Engineer: The target is Lipocalin-2 1 from Amblyomma: MNLFKVALFVTFVAIAFGEDATMKKLPEALRSASRIWVAFLSKESETEGGIYRCFYRLWSFSEGTTFEFDQYFKNRTVWHKVHLYGNVDQNSEGNTVFDVEKVQGTTWRRYAVEFWDADKKCGVLSYTENGAKNCELIVWENSLPQSGYQYSCETKYDKICKDFPKHSSYEGDCLPQRDEFLKEENDLASLP

The starting minibinder is: GFKEFLKQLQEAAAQAAKDGELSPEEQALLKELFSLSDQLLATPKKSPESRAIKKQIHETLNQLRDVVPPADRADAEAMMDKMFGFLDEQ

Computed backbone of the complex, before any changes:
Amino acid sequence: MNLFKVALFVTFVAIAFGEDATMKKLPEALRSASRIWVAFLSKESETEGGIYRCFYRLWSFSEGTTFEFDQYFKNRTVWHKVHLYGNVDQNSEGNTVFDVEKVQGTTWRRYAVEFWDADKKCGVLSYTENGAKNCELIVWENSLPQSGYQYSCETKYDKICKDFPKHSSYEGDCLPQRDEFLKEENDLASLP
Amino acid sequence: GFKEFLKQLQEAAAQAAKDGELSPEEQALLKELFSLSDQLLATPKKSPESRAIKKQIHETLNQLRDVVPPADRADAEAMMDKMFGFLDEQ
């Protein structure tokens, strides 16, 4: 039994009767050591030399419903990293949204949480850009299926996003390789 | 709570080190994690100082995840998720 499992086991036993009566669980799920991959998306982002792929998010700090996170994406063998800010909020209809900000205080993109399965650790997000709706299937890395198997939330994605293109963003070559270069993005004007 | 979780993690880490089950990198990162966590506990909650320490702990945990053996990664990530919940309370 490794040290991490021992620590988790004892803590779980001591607090196994946790309360979840009033809290939204999404902020807790977003605070994750696991990369959150975009498995499918409806909008491809072209660049010189190819198409950006292998999008994932990894949060770096949070307080309550306010987040700082990094978004990673790849063109060929070059990784790109951008630091972003986020807030979990509710829209006027009471539905959960995740507002992403390039500069703290100004929303750049509002993701609607169309579906989220806390047990399966996947979800369907949508956003509107230039009057067009776009979709993403997100999957926590520790819930990625074995090769050849369907994603747990894929049926929900197919229903919710049926009228939009379905492009795979995650492939086996997306897992970071040791010698791949990382470029930190400072030009925020044209983020994918 | 946080103190109790840290105590359990420290005891497990000490035993794993005694059993020769930790790489030098894992030992160094765990030592740094415990040092930072002690500093955090001695710092007023929700202060600028506590925020800076929490960011350092996040970085240390991410480095630890990257160096643990693949067989231990899922458990390490679950431990980190629990730690992040405690940090949100500090």
């Amino acid at each position: 039994m490794n040290l991490f499992k021992v620590a988790l086991f004892v803590t779980f036993v001591a607090i196994a009767f946790g309360e979840d009566a009033t809290m939204k669980k999404l902020p807790e799920a977003l605070r994750s050591a696991s990369r959150i991959w975009v498995a499918f998306l409806s909008k491809e982002s072209e660049t010189e030399g190819g198409i950006y792929r292998c999008f994932y998010r990894l949060w770096s700090f949070s307080e309550g419903t306010t987040f700082e996170f990094d978004q990673y994406f790849k063109n060929r063998t070059v990784w790109h990293k951008v630091h972003l800010y986020g807030n979990v909020d509710q829209n006027s209809e009471g539905n959960t949204v995740f507002d992403v900000e390039k500069v703290q205080g100004t929303t750049w993109r509002r993701y609607a949480v169309e579906f989220w399965d806390a047990d399966k650790k996947c979800g369907v997000l949508s956003y509107t850009e230039n009057g067009a709706k776009n979709c993403e299937l997100i999957v926590w890395e520790n819930s990625l299926p074995q090769s050849g198997y369907q994603y747990s939330c894929e049926t929900k994605y197919d229903k919710i996003c049926k009228d939009f293109p379905k492009h795979s963003s995650y492939e086996g070559d997306c897992l970071p390789q040791r010698d791949e270069f990382l470029k930190e993005e400072n030009d925020l004007a044209s983020l994918p | 709570g946080f103190k109790e979780f840290l105590k359990q993690l420290q005891e497990a880490a000490a035993q794993a080190a005694k059993d020769g089950e930790l790489s030098p990198e894992e030992q160094a990162l765990l030592k740094e994690l415990f040092s930072l966590s002690d500093q955090l506990l001695a710092t007023p909650k929700k202060s600028p100082e506590s925020r800076a320490i929490k960011k350092q702990i996040h970085e240390t945990l991410n480095q630890l995840r990257d160096v643990v053996p693949p067989a231990d990664r899922a458990d390490a990530e679950a431990m980190m998720d629990k730690m992040f919940g405690f940090l949100d309370e500090q």

Analyst: All structures and changes in binding discussed here are computed, not measured.

Engineer: The first trial is D75→S, in the binder's fourth helix. How does it fare?

Analyst: Predicted affinity is about the same, so the starting design remains the reference, our best so far. D75 makes a hydrogen bond to the target's N2 and a salt bridge to its K5. Serine gives up both and touches target F4, while binder L9, A16 and L22 lose contacts. The aspartate's polar links appear dispensable.

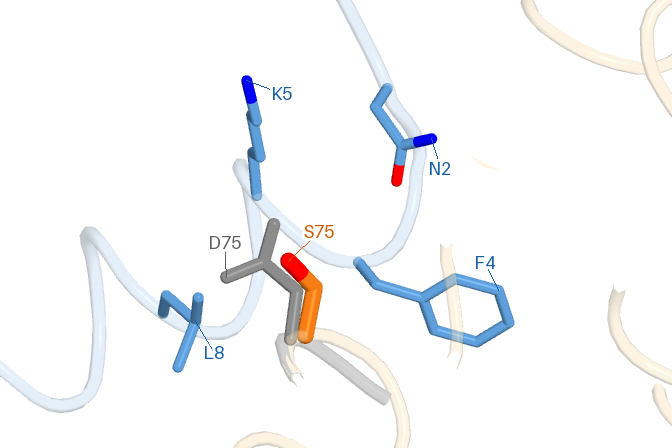
D75→S near target N2, F4, K5 and L8, with the old side chain gray, the new one orange and target residues blue. Here and below, any dashes link polar atoms that lie close in one sampled model; the discussion ignores those that don't recur across predictions.

Engineer: What about K55→R, in the third helix?

Analyst: It ties with the reference by the score and is not kept. Lysine and arginine both lie against the target's F61 and form a salt bridge with its E68. Each offers a long chain with a positive tip, which may be why they are interchangeable here.

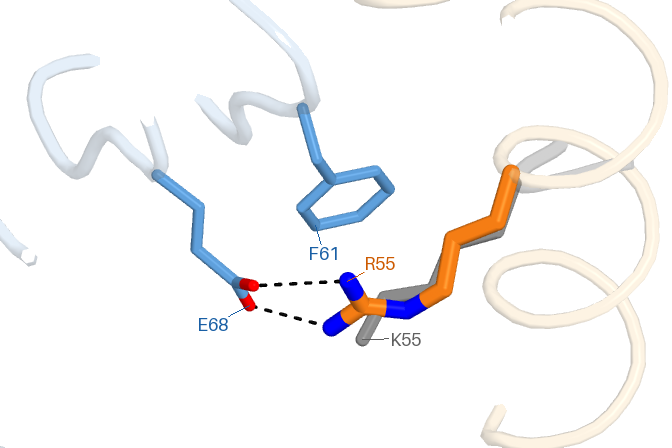
K55→R beside target F61 and E68.

Engineer: And F86→Y, in the fourth helix?

Analyst: No real change in affinity is expected, and the reference stays. F86 has no stable contact with the target, and tyrosine only grazes its T11, so the added hydroxyl probably has little to act on.

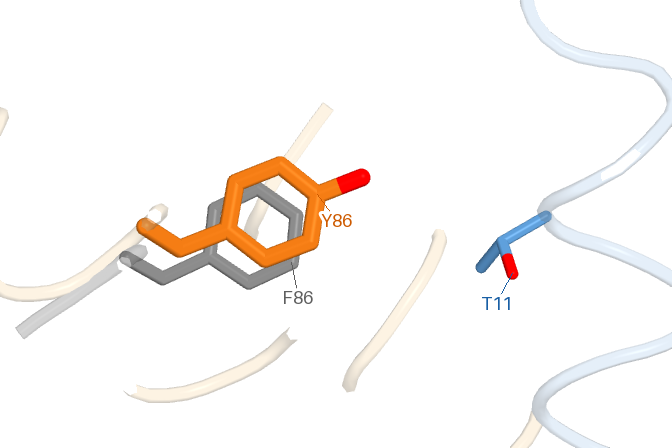
F86→Y with target T11.

Engineer: What does R51→E do in the third helix?

Analyst: It is a predicted loss, so we keep arginine. R51 rests on the target's F61 and pairs with its E63, whereas the glutamate variant cannot be placed reliably. Repulsion from E63 is a plausible cause, though there is no dependable structure to show it.

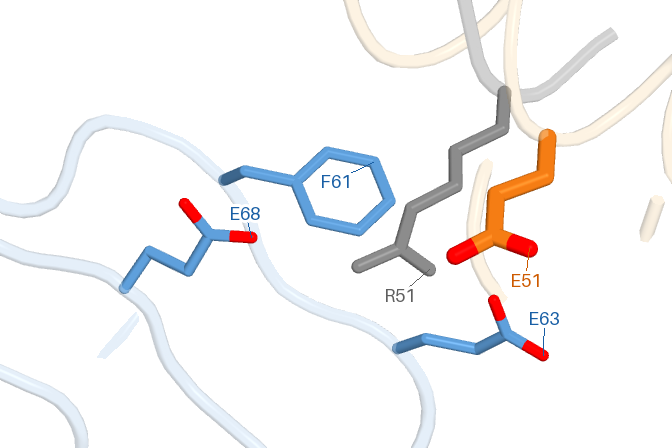
R51→E with target F61, E63 and E68.

Engineer: How about E77→K, in the fourth helix?

Analyst: That swap is far inferior by the score and is dropped. E77 touches the target's A33 and sits near its E141, another negative charge, so lysine might look like a better match. Yet the variant has no convincing binding arrangement, and the old contacts don't explain so large a loss.

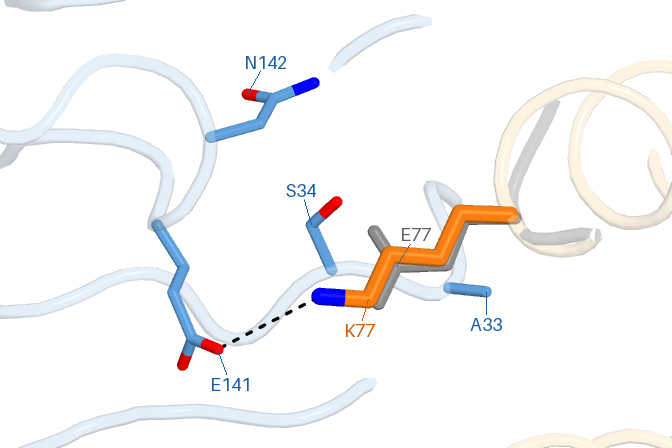
E77→K with target A33, S34, E141 and N142.

Engineer: Back in the third helix, what comes of K54→R?

Analyst: It is level by the score, so lysine stays. Either residue leans on the target's F61 and makes a salt bridge with its E63. Arginine preserves the charge pairing but finds no new partner.

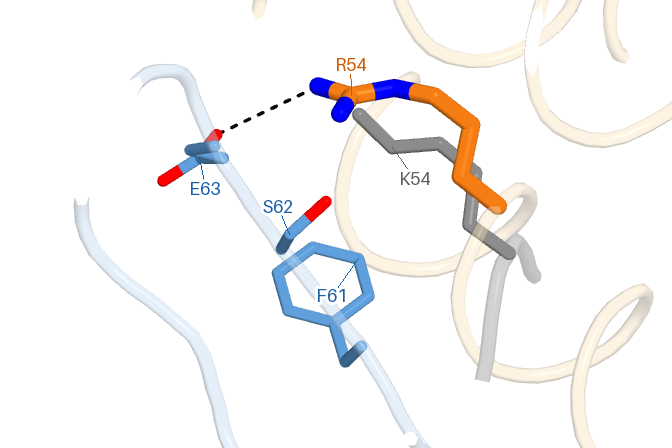
K54→R beside target F61, S62 and E63.

Engineer: And H58→W, in the same helix?

Analyst: This is a large predicted gain, and the variant becomes the reference. Histidine lies along the target's strand at W59, S60 and F61. Tryptophan covers those and also reaches target R31 and S62. Its broad double ring probably buries more of that surface, enough to outweigh binder K54 leaving target F61 and binder F84 leaving target W59.

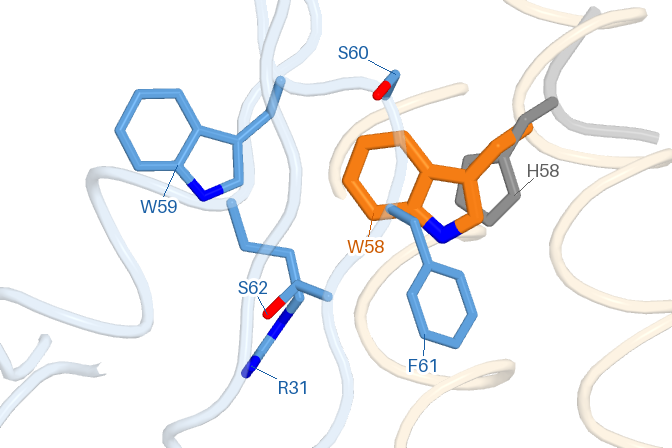
H58→W with target R31, W59, S60, F61 and S62.

Engineer: With W58 carried forward, what does D72→A do in the fourth helix?

Analyst: It is expected to enhance affinity, so the reference now carries both swaps. Aspartate touches the target's N2 and hydrogen-bonds to it. Alanine loses the bond but nestles against both N2 and the target's F4. A methyl group may suit the edge of that aromatic ring better than a charged group, which is costly to shield from water.

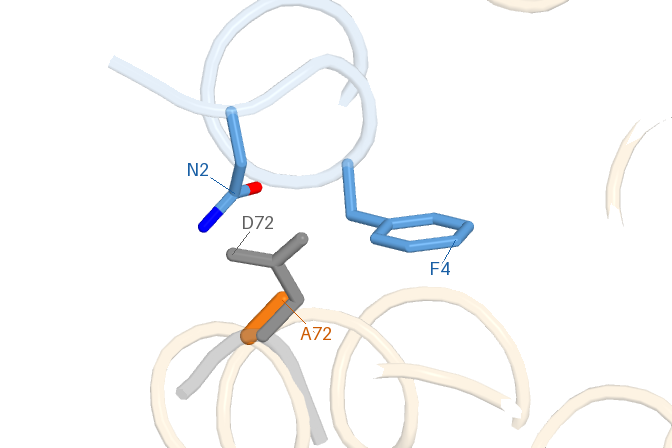
D72→A beside target N2 and F4.

Engineer: What happens with K54→G, in the third helix?

Analyst: Glycine is expected to reduce affinity sharply, and it is not kept. It removes the side chain that pairs with the target's E63, and the variant's placement is uncertain. Since arginine is tolerated here, the positive charge may matter, but glycine could also weaken the helix by making its backbone more flexible.

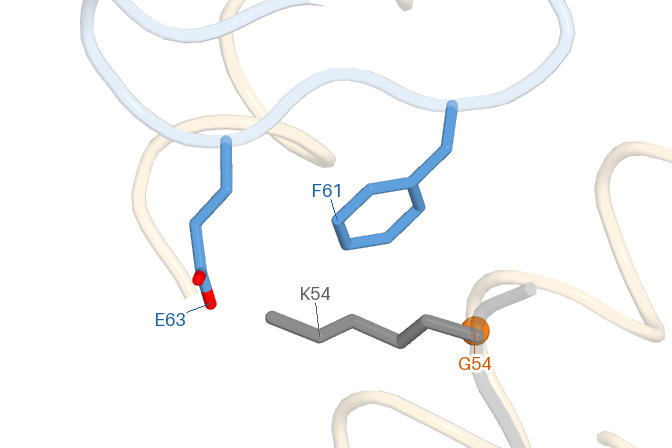
K54→G, laid onto the reference's pose, with target F61 and E63.

Engineer: How does E77→R, in the fourth helix, compare with the reference?

Analyst: It is a large predicted loss, so glutamate stays. In the reference, E77 contacts the target's A33 and S34. Arginine keeps A33 and forms a salt bridge with target E141, but the binder shifts, its R65 loses a hydrogen bond to the A33 backbone, and its F5 leaves target L8. Given the lysine result too, a long positive side chain here may disturb how the binder sits on this loop.

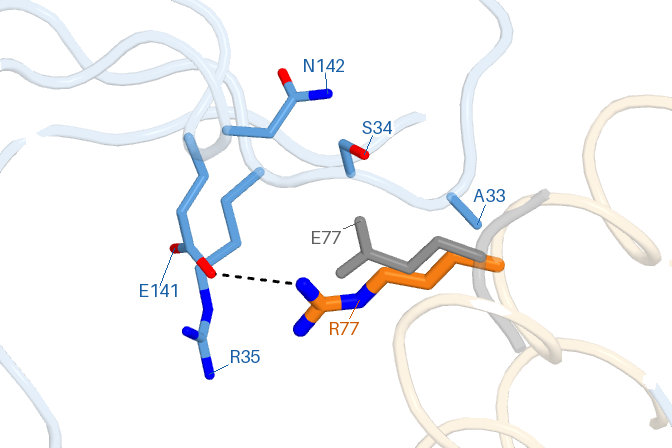
E77→R with target A33, S34, R35, E141 and N142.

Engineer: And next door, A76→V?

Analyst: Valine is inferior by the score and is set aside. Both residues touch the target's F4, but with valine the binder moves, and its F5, L9 and A12 lose contact with target L8, A7 and L3, respectively. The space beside F4 may be too tight for a branched side chain.

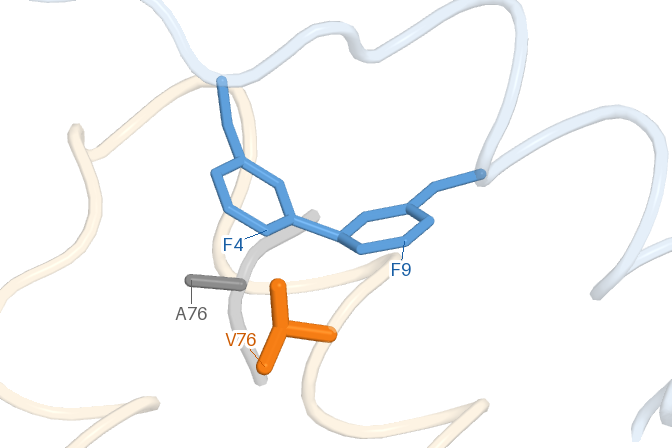
A76→V with target F4 and F9.

Engineer: In the first helix, what does F5→W give?

Analyst: A predicted loss, leaving the reference as it is. The binder's F5 fits against A7, L8 and T11 on the target's helix. Tryptophan merely brushes A7 and T11, and binder D75 no longer packs against target N2. The larger ring seems to fit this patch less closely.

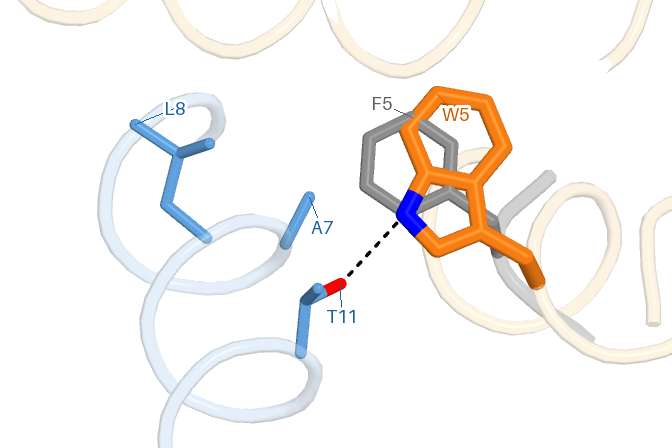
F5→W beside target A7, L8 and T11.

Engineer: What about V68→Y, in the loop between the third and fourth helices?

Analyst: That is expected to reduce affinity, so valine remains. Tyrosine still meets the target's F4, as valine does, but binder A72 parts from target N2 and binder F5 from target L8. The extra bulk may unsettle the packing around the target's helix.

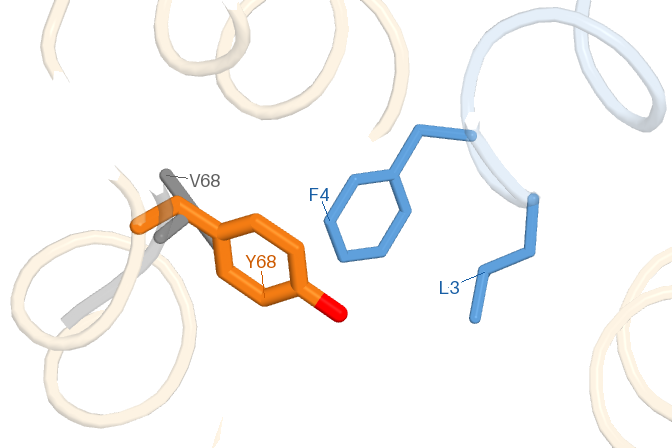
V68→Y with target L3 and F4.

Engineer: How does the trial of F84→W, in the fourth helix, turn out?

Analyst: By the score it is far inferior, and we keep phenylalanine. F84 sits on the target's loop at S32 and A33, while tryptophan contacts target R31, F61 and S62 instead. Binder W58 gains a hydrogen bond to the backbone of target W59 but loses its packing against that residue and R31. The two binder tryptophans may be competing for the same surface.

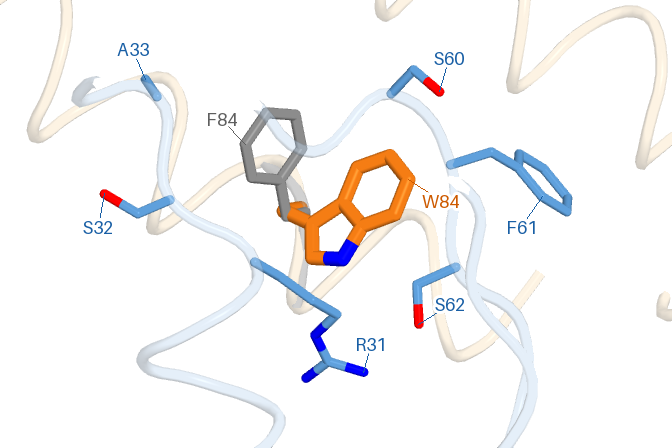
F84→W with target R31, S32, A33, S60, F61 and S62.

Engineer: And R65→V, in the third helix?

Analyst: The predicted loss is large, so the swap is dropped. Despite lying near the target's positive R35, R65 rests against target A33 and hydrogen-bonds to its backbone. Valine's side chain cannot make that bond, and no trustworthy arrangement emerges for the variant. Arginine's hold on the loop probably outweighs the nearby repulsion.

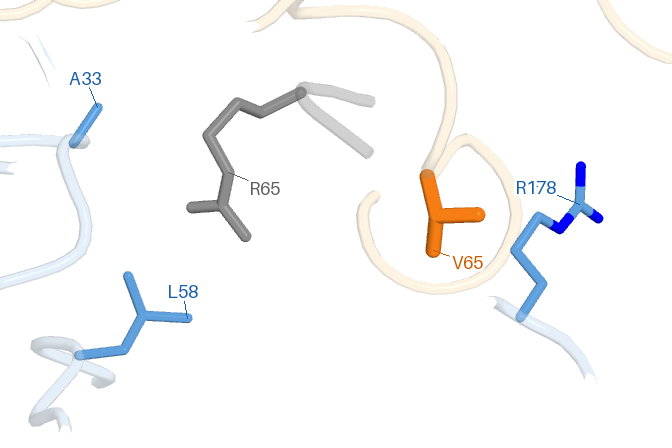
R65→V, laid onto the reference's pose, with target A33, L58 and R178.

Engineer: What does W58→V do, in that same helix?

Analyst: It is expected to reduce affinity greatly, and tryptophan stays. Valine touches the target's W59 and S60 but gives up R31, F61 and S62. Binder K54 also loses its salt bridge to target E63, and binder N62 and D88 lose hydrogen bonds to the target backbone at W59 and G64. Together with histidine, this suggests the position favors a large, flat side chain.

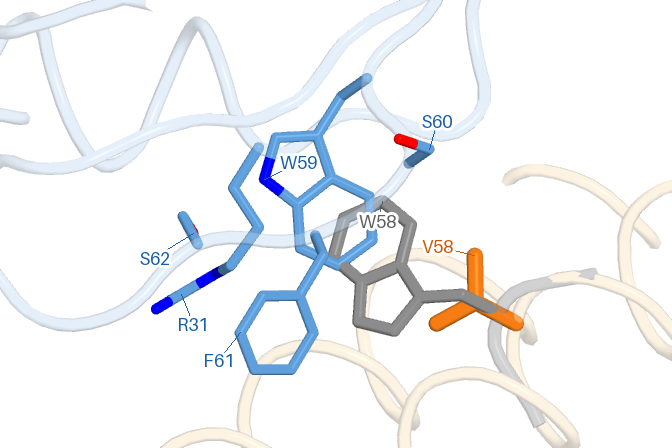
W58→V with target R31, W59, S60, F61 and S62.

Engineer: Which design is best overall?

Analyst: The one with H58→W + D72→A, a large predicted gain over the start, with a confidently modelled interface. Its sequence is: GFKEFLKQLQEAAAQAAKDGELSPEEQALLKELFSLSDQLLATPKKSPESRAIKKQIWETLNQLRDVVPPAARADAEAMMDKMFGFLDEQ

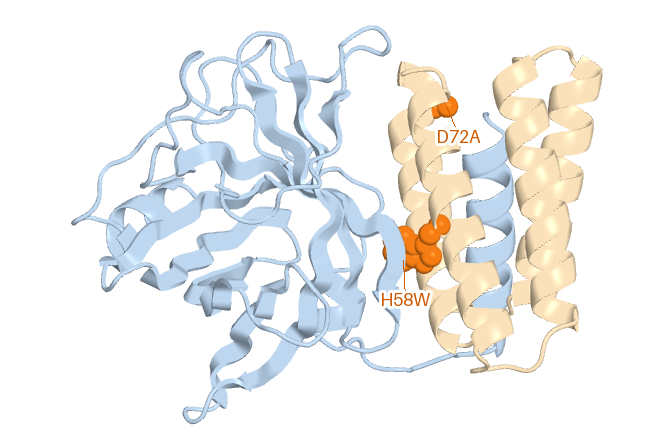
The whole final complex, with the target pale blue, the binder pale orange and the side chains from H58→W + D72→A as orange spheres.

Engineer: So what does this target want from a binder?

Analyst: Along the target's strand from W59 to E63, the predictions favor a broad aromatic ring at binder position 58, with positive residues nearby. Binder R51 and K54 pair with target E63, and binder K55 with target E68. Lysine and arginine do about equally well at 54 and 55.

Around the target's N-terminal helix, they favor closely fitting nonpolar side chains: alanine at binder 72 and 76 and valine at 68 around target F4, and phenylalanine at binder 5. At the target's loop around A33, they favor keeping binder R65, E77 and F84.

They weigh against more bulk at binder 5, 68, 76 or 84, reversed charge at 51 or 77, glycine at 54, and valine at 58 or 65. A new salt bridge or hydrogen bond can still come with a predicted loss, so each swap is best judged by what happens across the whole interface.